The target was an LSM domain-containing protein from Euryarchaeota, and the sequence used may be one domain of a longer chain. Proteins of the LSM family are best known for assembling into rings that bind RNA. The structures and outcomes described here were all computed, not measured, so every stated effect on binding is a forecast that may prove mistaken.

Target sequence: MPAKRKYWDEFERNLGKLVEVHTFDGKVYRGFLSSYEEKHGNIYLERVKEKREIDGEERFEVVEGVGIAFRGHNVTRIIFLER

The binder was a 94-residue helical minibinder.

Starting binder sequence: SKKEKVLEEIAEIIKEVFDELKKEYPDFDAEEFADDYEDIEEGEGMFFLPHLFDLMSLVGREKARDEIISLMRDNGLQGDVPELVKALKKVLNQ

The site on the target combined a helical face (A3, K4, Y7, W8, F11), strand residues (G41, I43, T76, R77, I78), a short helical stretch (G72, H73) and loop residues (P2, F24, D25, H40, V75). It was thus largely greasy and aromatic, with positive charge at K4 and R77.

In the starting model, helix 3 of the binder supplied most of the contacts. M46 covered W8, G41, I43 and G72 of the target, F47 lay against Y7 and W8, L49 met F24, P50 met T76, R77 and I78, H51 met Y7, and F53 met T76. On helix 4, I69 and M72 reached F24, I69 also touched T76, and R65 sat near the like-charged R77. In the loops, E44 formed a salt bridge with K4, and Q78 rested on F24. On helix 2, the backbone of D36 hydrogen-bonded to K4.

Each variant was compared with the best design so far, called the baseline. A variant's mutations were carried forward only when it was predicted to bind better.

Variant F53Y with D54S, scored against the target, showed a large predicted loss in affinity. Both positions are on helix 3, where F53 packed on target T76 and D54 made only slight contact with Y7 and I78. No reliable pose was obtained, so the new contacts are unknown. Both mutations changed polarity, since tyrosine added a hydroxyl and serine removed a negative charge, but the pair could not be separated.

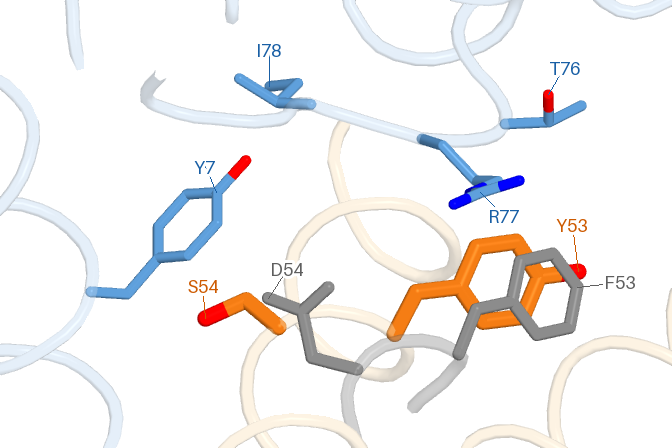
Close-up of F53Y and D54S near target residues Y7, T76, R77 and I78, with the old side chains gray, the new ones orange and the target blue. Each close-up shows one of several predicted models, with close polar atoms joined by dashes; the description keeps to bonds found in a majority of the models.

The next change was F47Y with F53Y, and its predicted effect on the binder's hold was a much looser grip. In the baseline, F47 on helix 3 packed on the target aromatics Y7 and W8, while F53 lay on T76. The variant's pose was too uncertain to read. Each mutation placed a polar hydroxyl on a ring that had been wholly nonpolar, which may have suited the greasy surroundings of position 47 poorly.

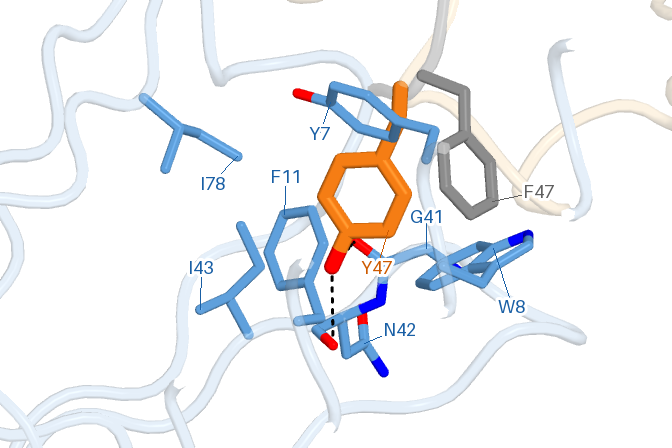
Close-up of F47Y with target residues Y7, W8, F11, G41, N42, I43 and I78.

The variant that followed carried L49E and F53H, and its predicted verdict was strongly destabilizing for binding. Both residues are on helix 3; L49 had packed on target F24 and F53 on T76. No trustworthy placement emerged for either new side chain. Glutamate would bring a negative charge to a spot where leucine had met an aromatic ring, a plausible source of trouble, although F53H may have contributed.

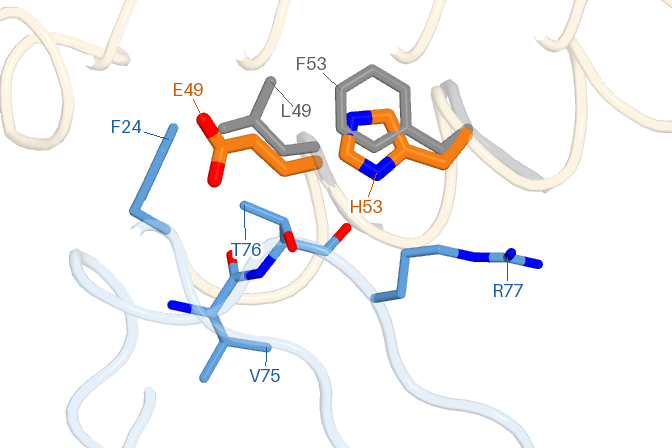
Close-up of L49E and F53H, laid onto the earlier design's pose, with target residues F24, V75, T76 and R77.

Binding after L49F with D54F was predicted to be far worse than that of the baseline. L49 had offered helix 3's contact with target F24, and D54 had only grazed Y7 and I78. The modelled pose was again unreliable. Phenylalanine kept position 49 nonpolar but was bulkier than leucine, and at position 54 it removed a negative charge; either change might have been costly.

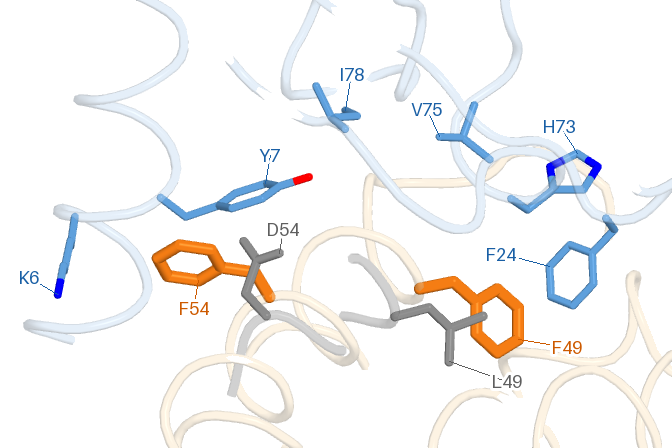
Close-up of L49F and D54F with target residues K6, Y7, F24, H73, V75 and I78.

Variant F53Y, scored alone against the target, showed a predicted loss in affinity. This isolated a mutation already seen in pairs. F53 had packed on target T76 from helix 3, and where the tyrosine would settle could not be read with confidence. The added hydroxyl may have fitted poorly there. The loss was smaller than those predicted for the pairs containing F53Y, which suggests that D54S and F47Y added to the harm.

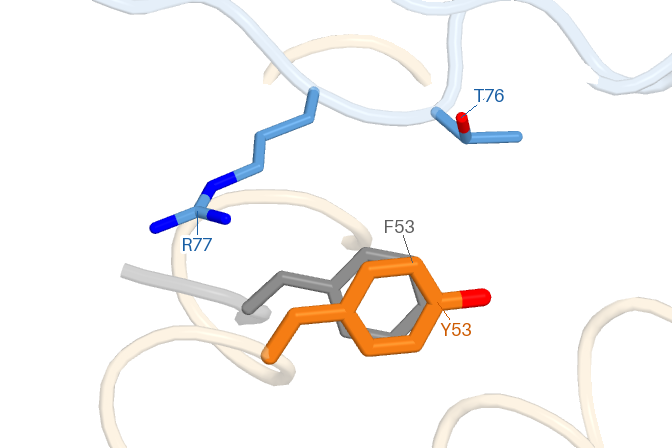
Close-up of F53Y with target residues T76 and R77.

With D36V and G43L, the binder's hold on the target was predicted to be much looser. D36, on helix 2, had hydrogen-bonded to target K4 through its backbone, and G43, in the following loop, lay at the margin of H40 and G41. The model did not settle on a dependable pose. Valine removed a negative charge near a lysine, and leucine put bulk where glycine had none; the two effects could not be told apart.

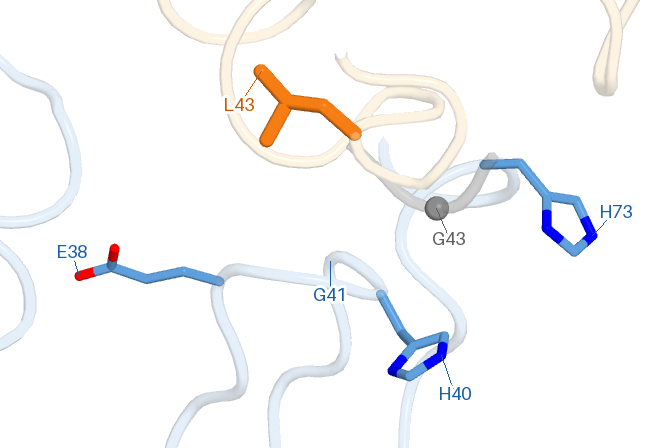
Close-up of G43L with target residues E38, H40, G41 and H73.

Another variant, M72F with R73F, was predicted to be destabilizing for binding. Both positions are on helix 4 beside target F24; M72 packed on that ring, and R73 made marginal contact with it. How the two new rings would sit remained unclear. Two more aromatics beside F24 might have seemed favorable, but the pair also gave up a flexible side chain and a positive charge, and either loss may have mattered.

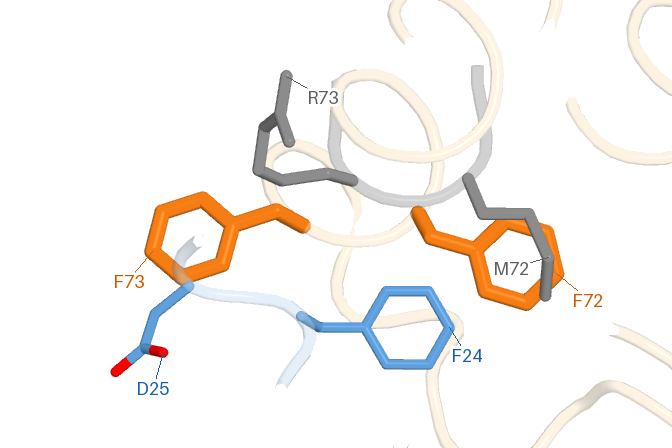
Close-up of M72F and R73F with target residues F24 and D25.

Binding after E32L with Q78D was predicted to be worse than that of the baseline. E32, on helix 2, lay at the edge of target M1, and Q78, in the loop after helix 4, packed on F24. The variant gave no firm pose. Aspartate is shorter than glutamine and charged, so it may have been a poorer partner for F24, but E32L was not tested separately.

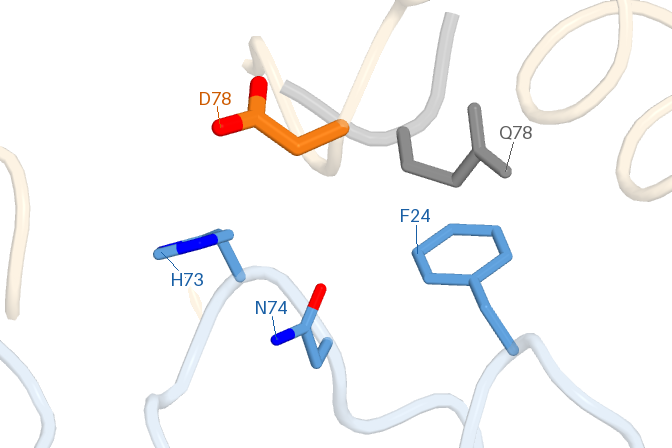
Close-up of Q78D with target residues F24, H73 and N74.

Variant I69V with G79L, scored against the target, showed a large predicted loss in affinity. I69, on helix 4, had packed on target F24 and T76, and G79, in the last loop, made fleeting contact with H73. The new contacts could not be assigned. Valine is only slightly smaller than isoleucine, so the nonpolar bulk of leucine near a histidine may have been the larger disturbance.

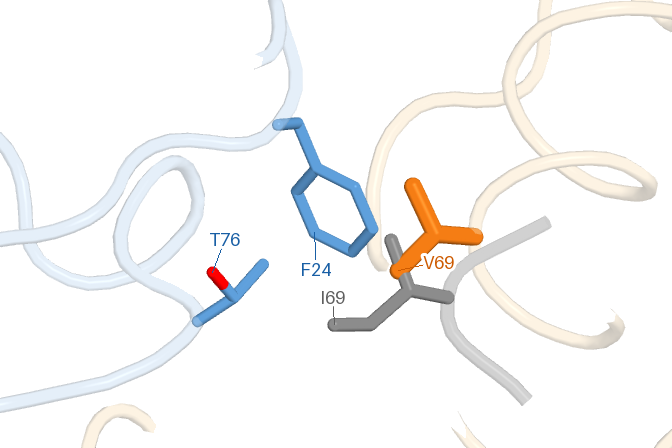
Close-up of I69V with target residues F24 and T76.

The change H51S with F53Y was predicted to leave the binder's hold much looser. On helix 3, H51 had packed on target Y7 and F53 on T76. No usable pose came with the prediction. Serine is small and lacks a ring, so it would offer Y7 less to pack against. Because F53Y alone had cost less, H51S probably deepened the loss.

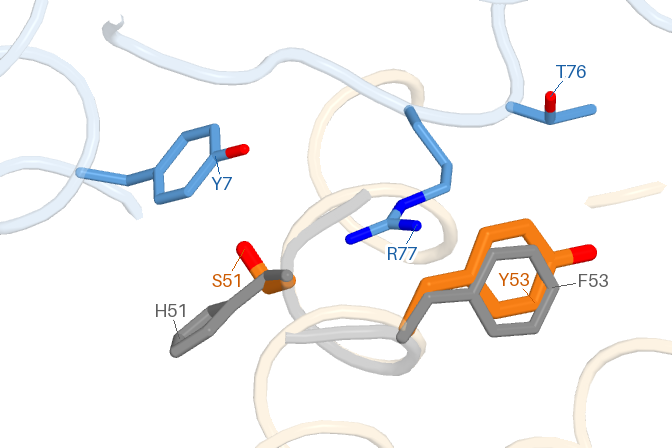
Close-up of H51S and F53Y, laid onto the earlier design's pose, with target residues Y7, T76 and R77.

The variant E44Q with D54W was predicted to be destabilizing for binding. Here the pose was readable. In its loop, E44 had formed a salt bridge with target K4; Q44 instead packed on K39 and shared a backbone-to-backbone hydrogen bond with it. On helix 3, W54 packed on A3, K6 and Y7, where D54 had made little contact. D36 took up a salt bridge with K4, and H51 packed on the same lysine, but F47 lost Y7. Replacing glutamate with neutral glutamine removed one charge pairing, and the new contacts apparently did not compensate.

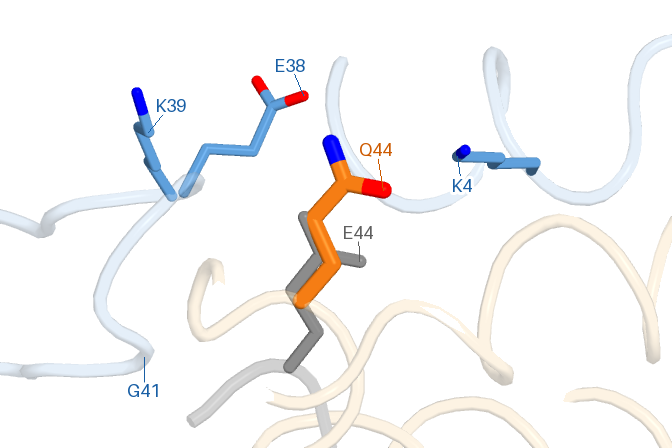
Close-up of E44Q with target residues K4, E38, K39 and G41.

Binding after D54Y was predicted to be worse than that of the baseline. This was a single mutation on helix 3, where D54 barely met target Y7 and I78. The new side chain had no dependable position. Those slight contacts do not explain the loss. One feature shared by serine, phenylalanine, tryptophan and tyrosine at this position is the absence of aspartate's negative charge, which may therefore have been useful.

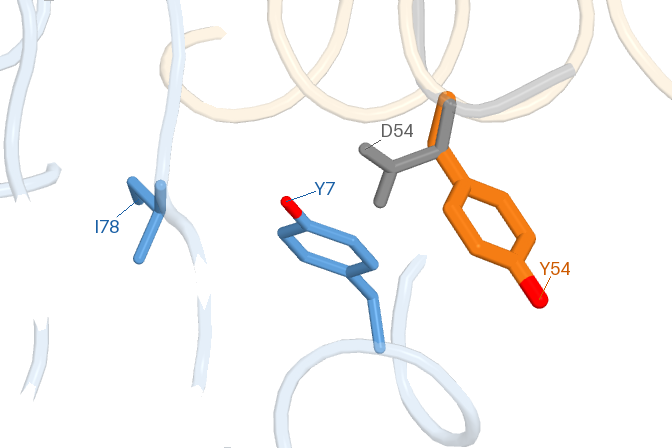
Close-up of D54Y, laid onto the earlier design's pose, with target residues Y7 and I78.

Variant F53Y with R65W, scored against the target, showed a predicted gain in affinity, and both mutations entered the baseline. On helix 3, contact moved from F53 on target T76 to Y53 on R77. On helix 4, R65 had sat close to the like-charged R77, whereas W65 packed on both T76 and R77. Exchanging a repelling charge for a broad aromatic surface probably helped. F53Y alone had been predicted to weaken binding, so the gain depended on R65W being present, though R65W was not tested by itself.

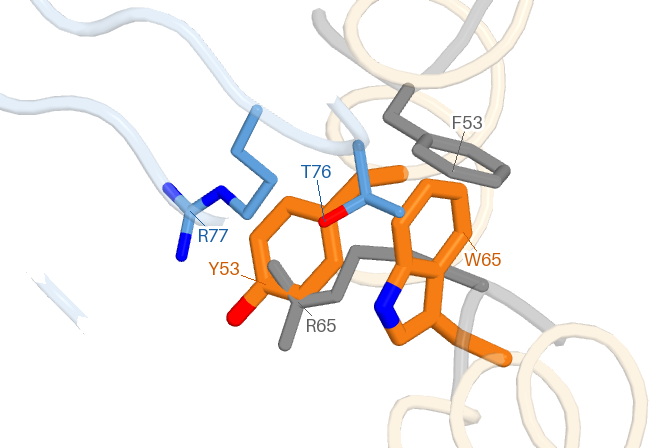
Close-up of F53Y and R65W with target residues T76 and R77.

With F47L, tested on the new baseline, the binder's hold on the target was predicted to be looser. F47 had packed on target Y7, W8 and F11 from helix 3; L47 kept W8 and F11 but lost Y7. Elsewhere, M46 lost F11 and V75, and Y37 lost A3, while E44 gained K39 and P50 gained I78. Leucine is nonpolar but not aromatic, and it probably filled this ring-lined site less well than phenylalanine.

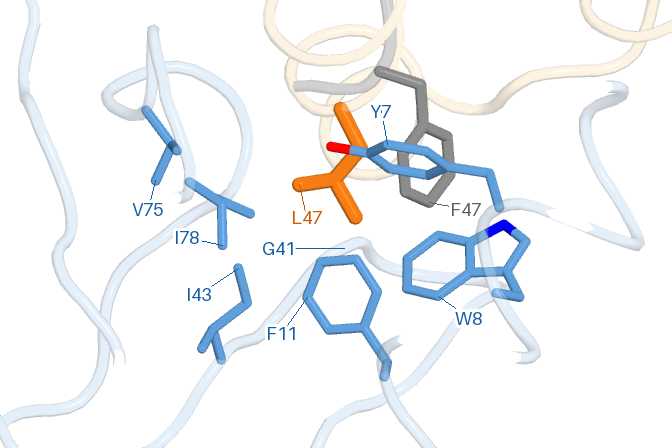
Close-up of F47L with target residues Y7, W8, F11, G41, I43, V75 and I78.

The variant M46W was predicted to be destabilizing for binding. In the baseline, M46 on helix 3 reached target W8, F11, G41, I43, G72, V75 and I78. W46 kept W8, G41 and G72 and added H40 and H73, but lost F11, I43, V75 and I78. R73 also lost its packing on F24. The large, rigid tryptophan seemed to trade nonpolar neighbors for histidines, a poor exchange for a greasy side chain.

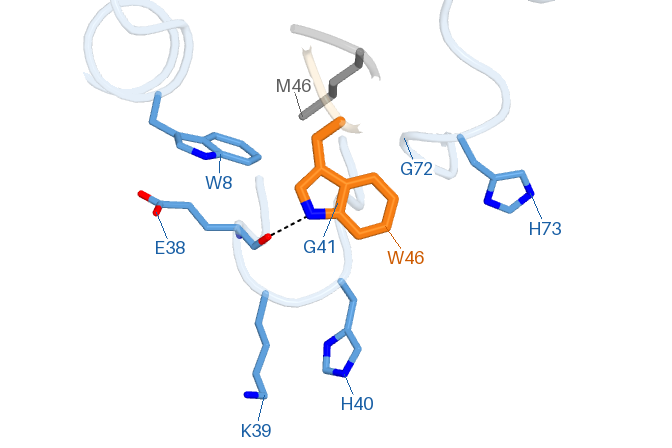
Close-up of M46W with target residues W8, E38, K39, H40, G41, G72 and H73.

Binding after Y37L with I69V was predicted to be on par with that of the baseline, which was left unchanged. On helix 2, Y37 had packed on target A3, and L37 held no steady contact. On helix 4, V69 kept the packing of I69 on F24 and T76. Valine is a close nonpolar match for isoleucine, which probably explains why that contact survived. The result also casts more suspicion on G79L in the earlier pair, although the baselines differed.

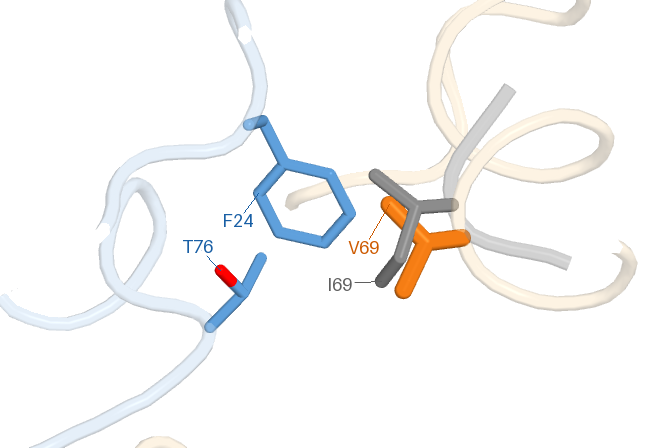
Close-up of I69V with target residues F24 and T76.

Variant A11L with G79K, scored against the target, showed a predicted gain in affinity, and both mutations were carried forward. A11, on helix 1, had no steady contact with the target, and neither did L11. In the last loop, G79 had only brushed target H73, while K79 packed on it. Lysine's longer side chain could provide contact that glycine could not. Elsewhere, D36 gained a backbone-to-backbone hydrogen bond with A3, the backbone of D39 gained one to K4, and E44 gained one to W8. The two mutations were not separated, so neither can claim the gain.

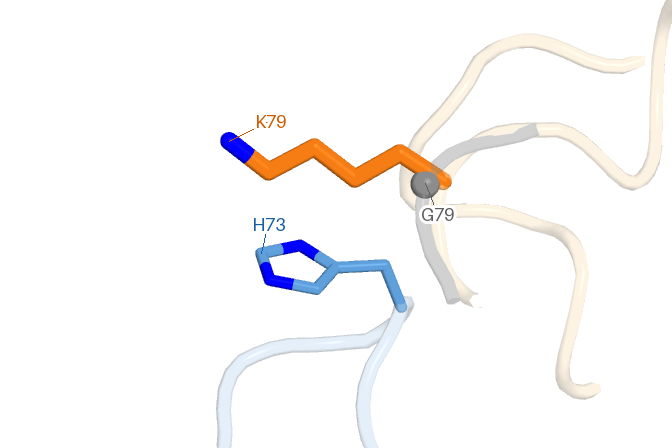
Close-up of G79K with target residue H73.

With P50S, the binder's hold on the target was predicted to be much tighter, and the mutation joined the baseline. On helix 3, P50 had packed on target T76 and R77. S50 instead shared a backbone-to-backbone hydrogen bond with T76, and its side chain hydrogen-bonded to the backbone of I78. M46 lost its packing on W8, G72 and I78, yet the prediction still improved greatly. Serine has a polar side chain that can hydrogen-bond, unlike proline's, and this probably suited the exposed strand backbone.

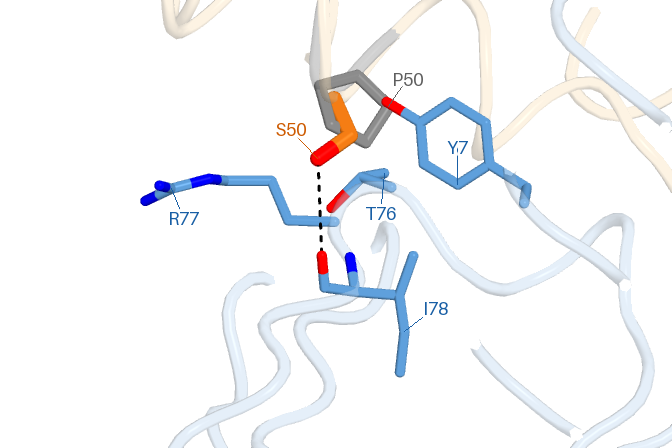
Close-up of P50S with target residues Y7, T76, R77 and I78.

The variant Q78H was predicted to be neutral for binding, and Q78 was retained. In the loop after helix 4, both glutamine and histidine packed on target F24. Both are polar side chains of moderate size, neutral or nearly so, and the preserved contact is consistent with the unchanged prediction.

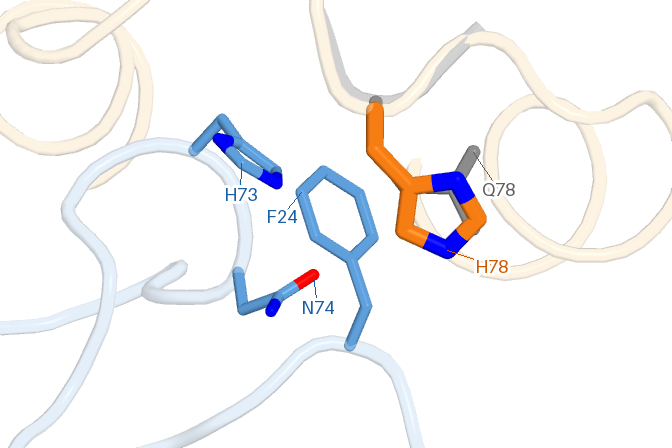
Close-up of Q78H with target residues F24, H73 and N74.

The overall best design was therefore the one with A11L, P50S, F53Y, R65W and G79K, predicted to bind far better than the starting binder.

Final binder sequence: SKKEKVLEEILEIIKEVFDELKKEYPDFDAEEFADDYEDIEEGEGMFFLSHLYDLMSLVGREKAWDEIISLMRDNGLQKDVPELVKALKKVLNQ

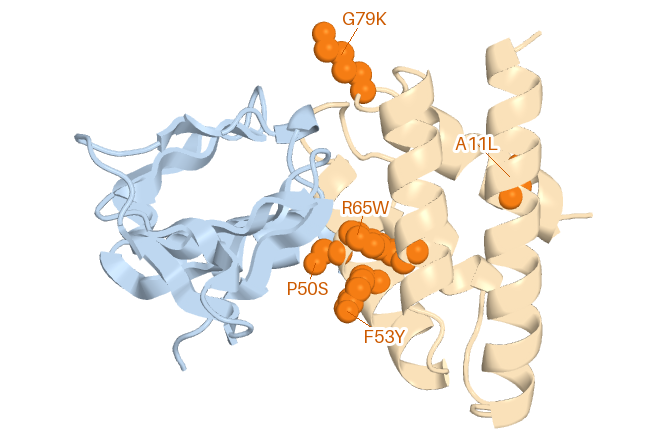
The whole final complex, with the target pale blue, the binder pale orange and the side chains that differ from the start shown as orange spheres.

Taken together, the predictions favored a binder that matched each part of this site with a different chemistry. Against the target's aromatic helix, position 47 favored phenylalanine, which in the final model packed on K4, Y7, W8 and F11. Leucine there was predicted to be weaker, and tyrosine appeared only in a losing pair. Position 46 favored the flexible, nonpolar methionine, which met I43 and V75, over tryptophan.

Around F24, the predictions favored nonpolar side chains at positions 49, 69 and 72. Leucine was retained at 49, where glutamate and phenylalanine were tried only in pairs that fared far worse. Isoleucine and valine both seemed acceptable at 69. At 72 and 73, methionine and arginine were preferred to a double phenylalanine replacement; the final R73 packed on F24 and hydrogen-bonded to its backbone. Glutamine and histidine were equivalent at 78, while aspartate remained doubtful because it was tested alongside E32L.

Along the T76 to I78 strand, the clearest lesson was serine at position 50, which could hydrogen-bond where proline could not. Beside it, Y53 and W65 worked as a pair against R77. Tyrosine without that tryptophan was predicted to be harmful, and an arginine facing R77 is best avoided.

Near K4, acidic residues were favored: E44 formed a salt bridge with it in the final model, though its replacement was tested only with D54W. Aspartate at 54 was also worth keeping, since all four replacements accompanied predicted losses, although only tyrosine was tested alone. At the edge, lysine at 79 accompanied a gain and leucine a loss, both in pairs, so a preference for lysine near H73 remains tentative.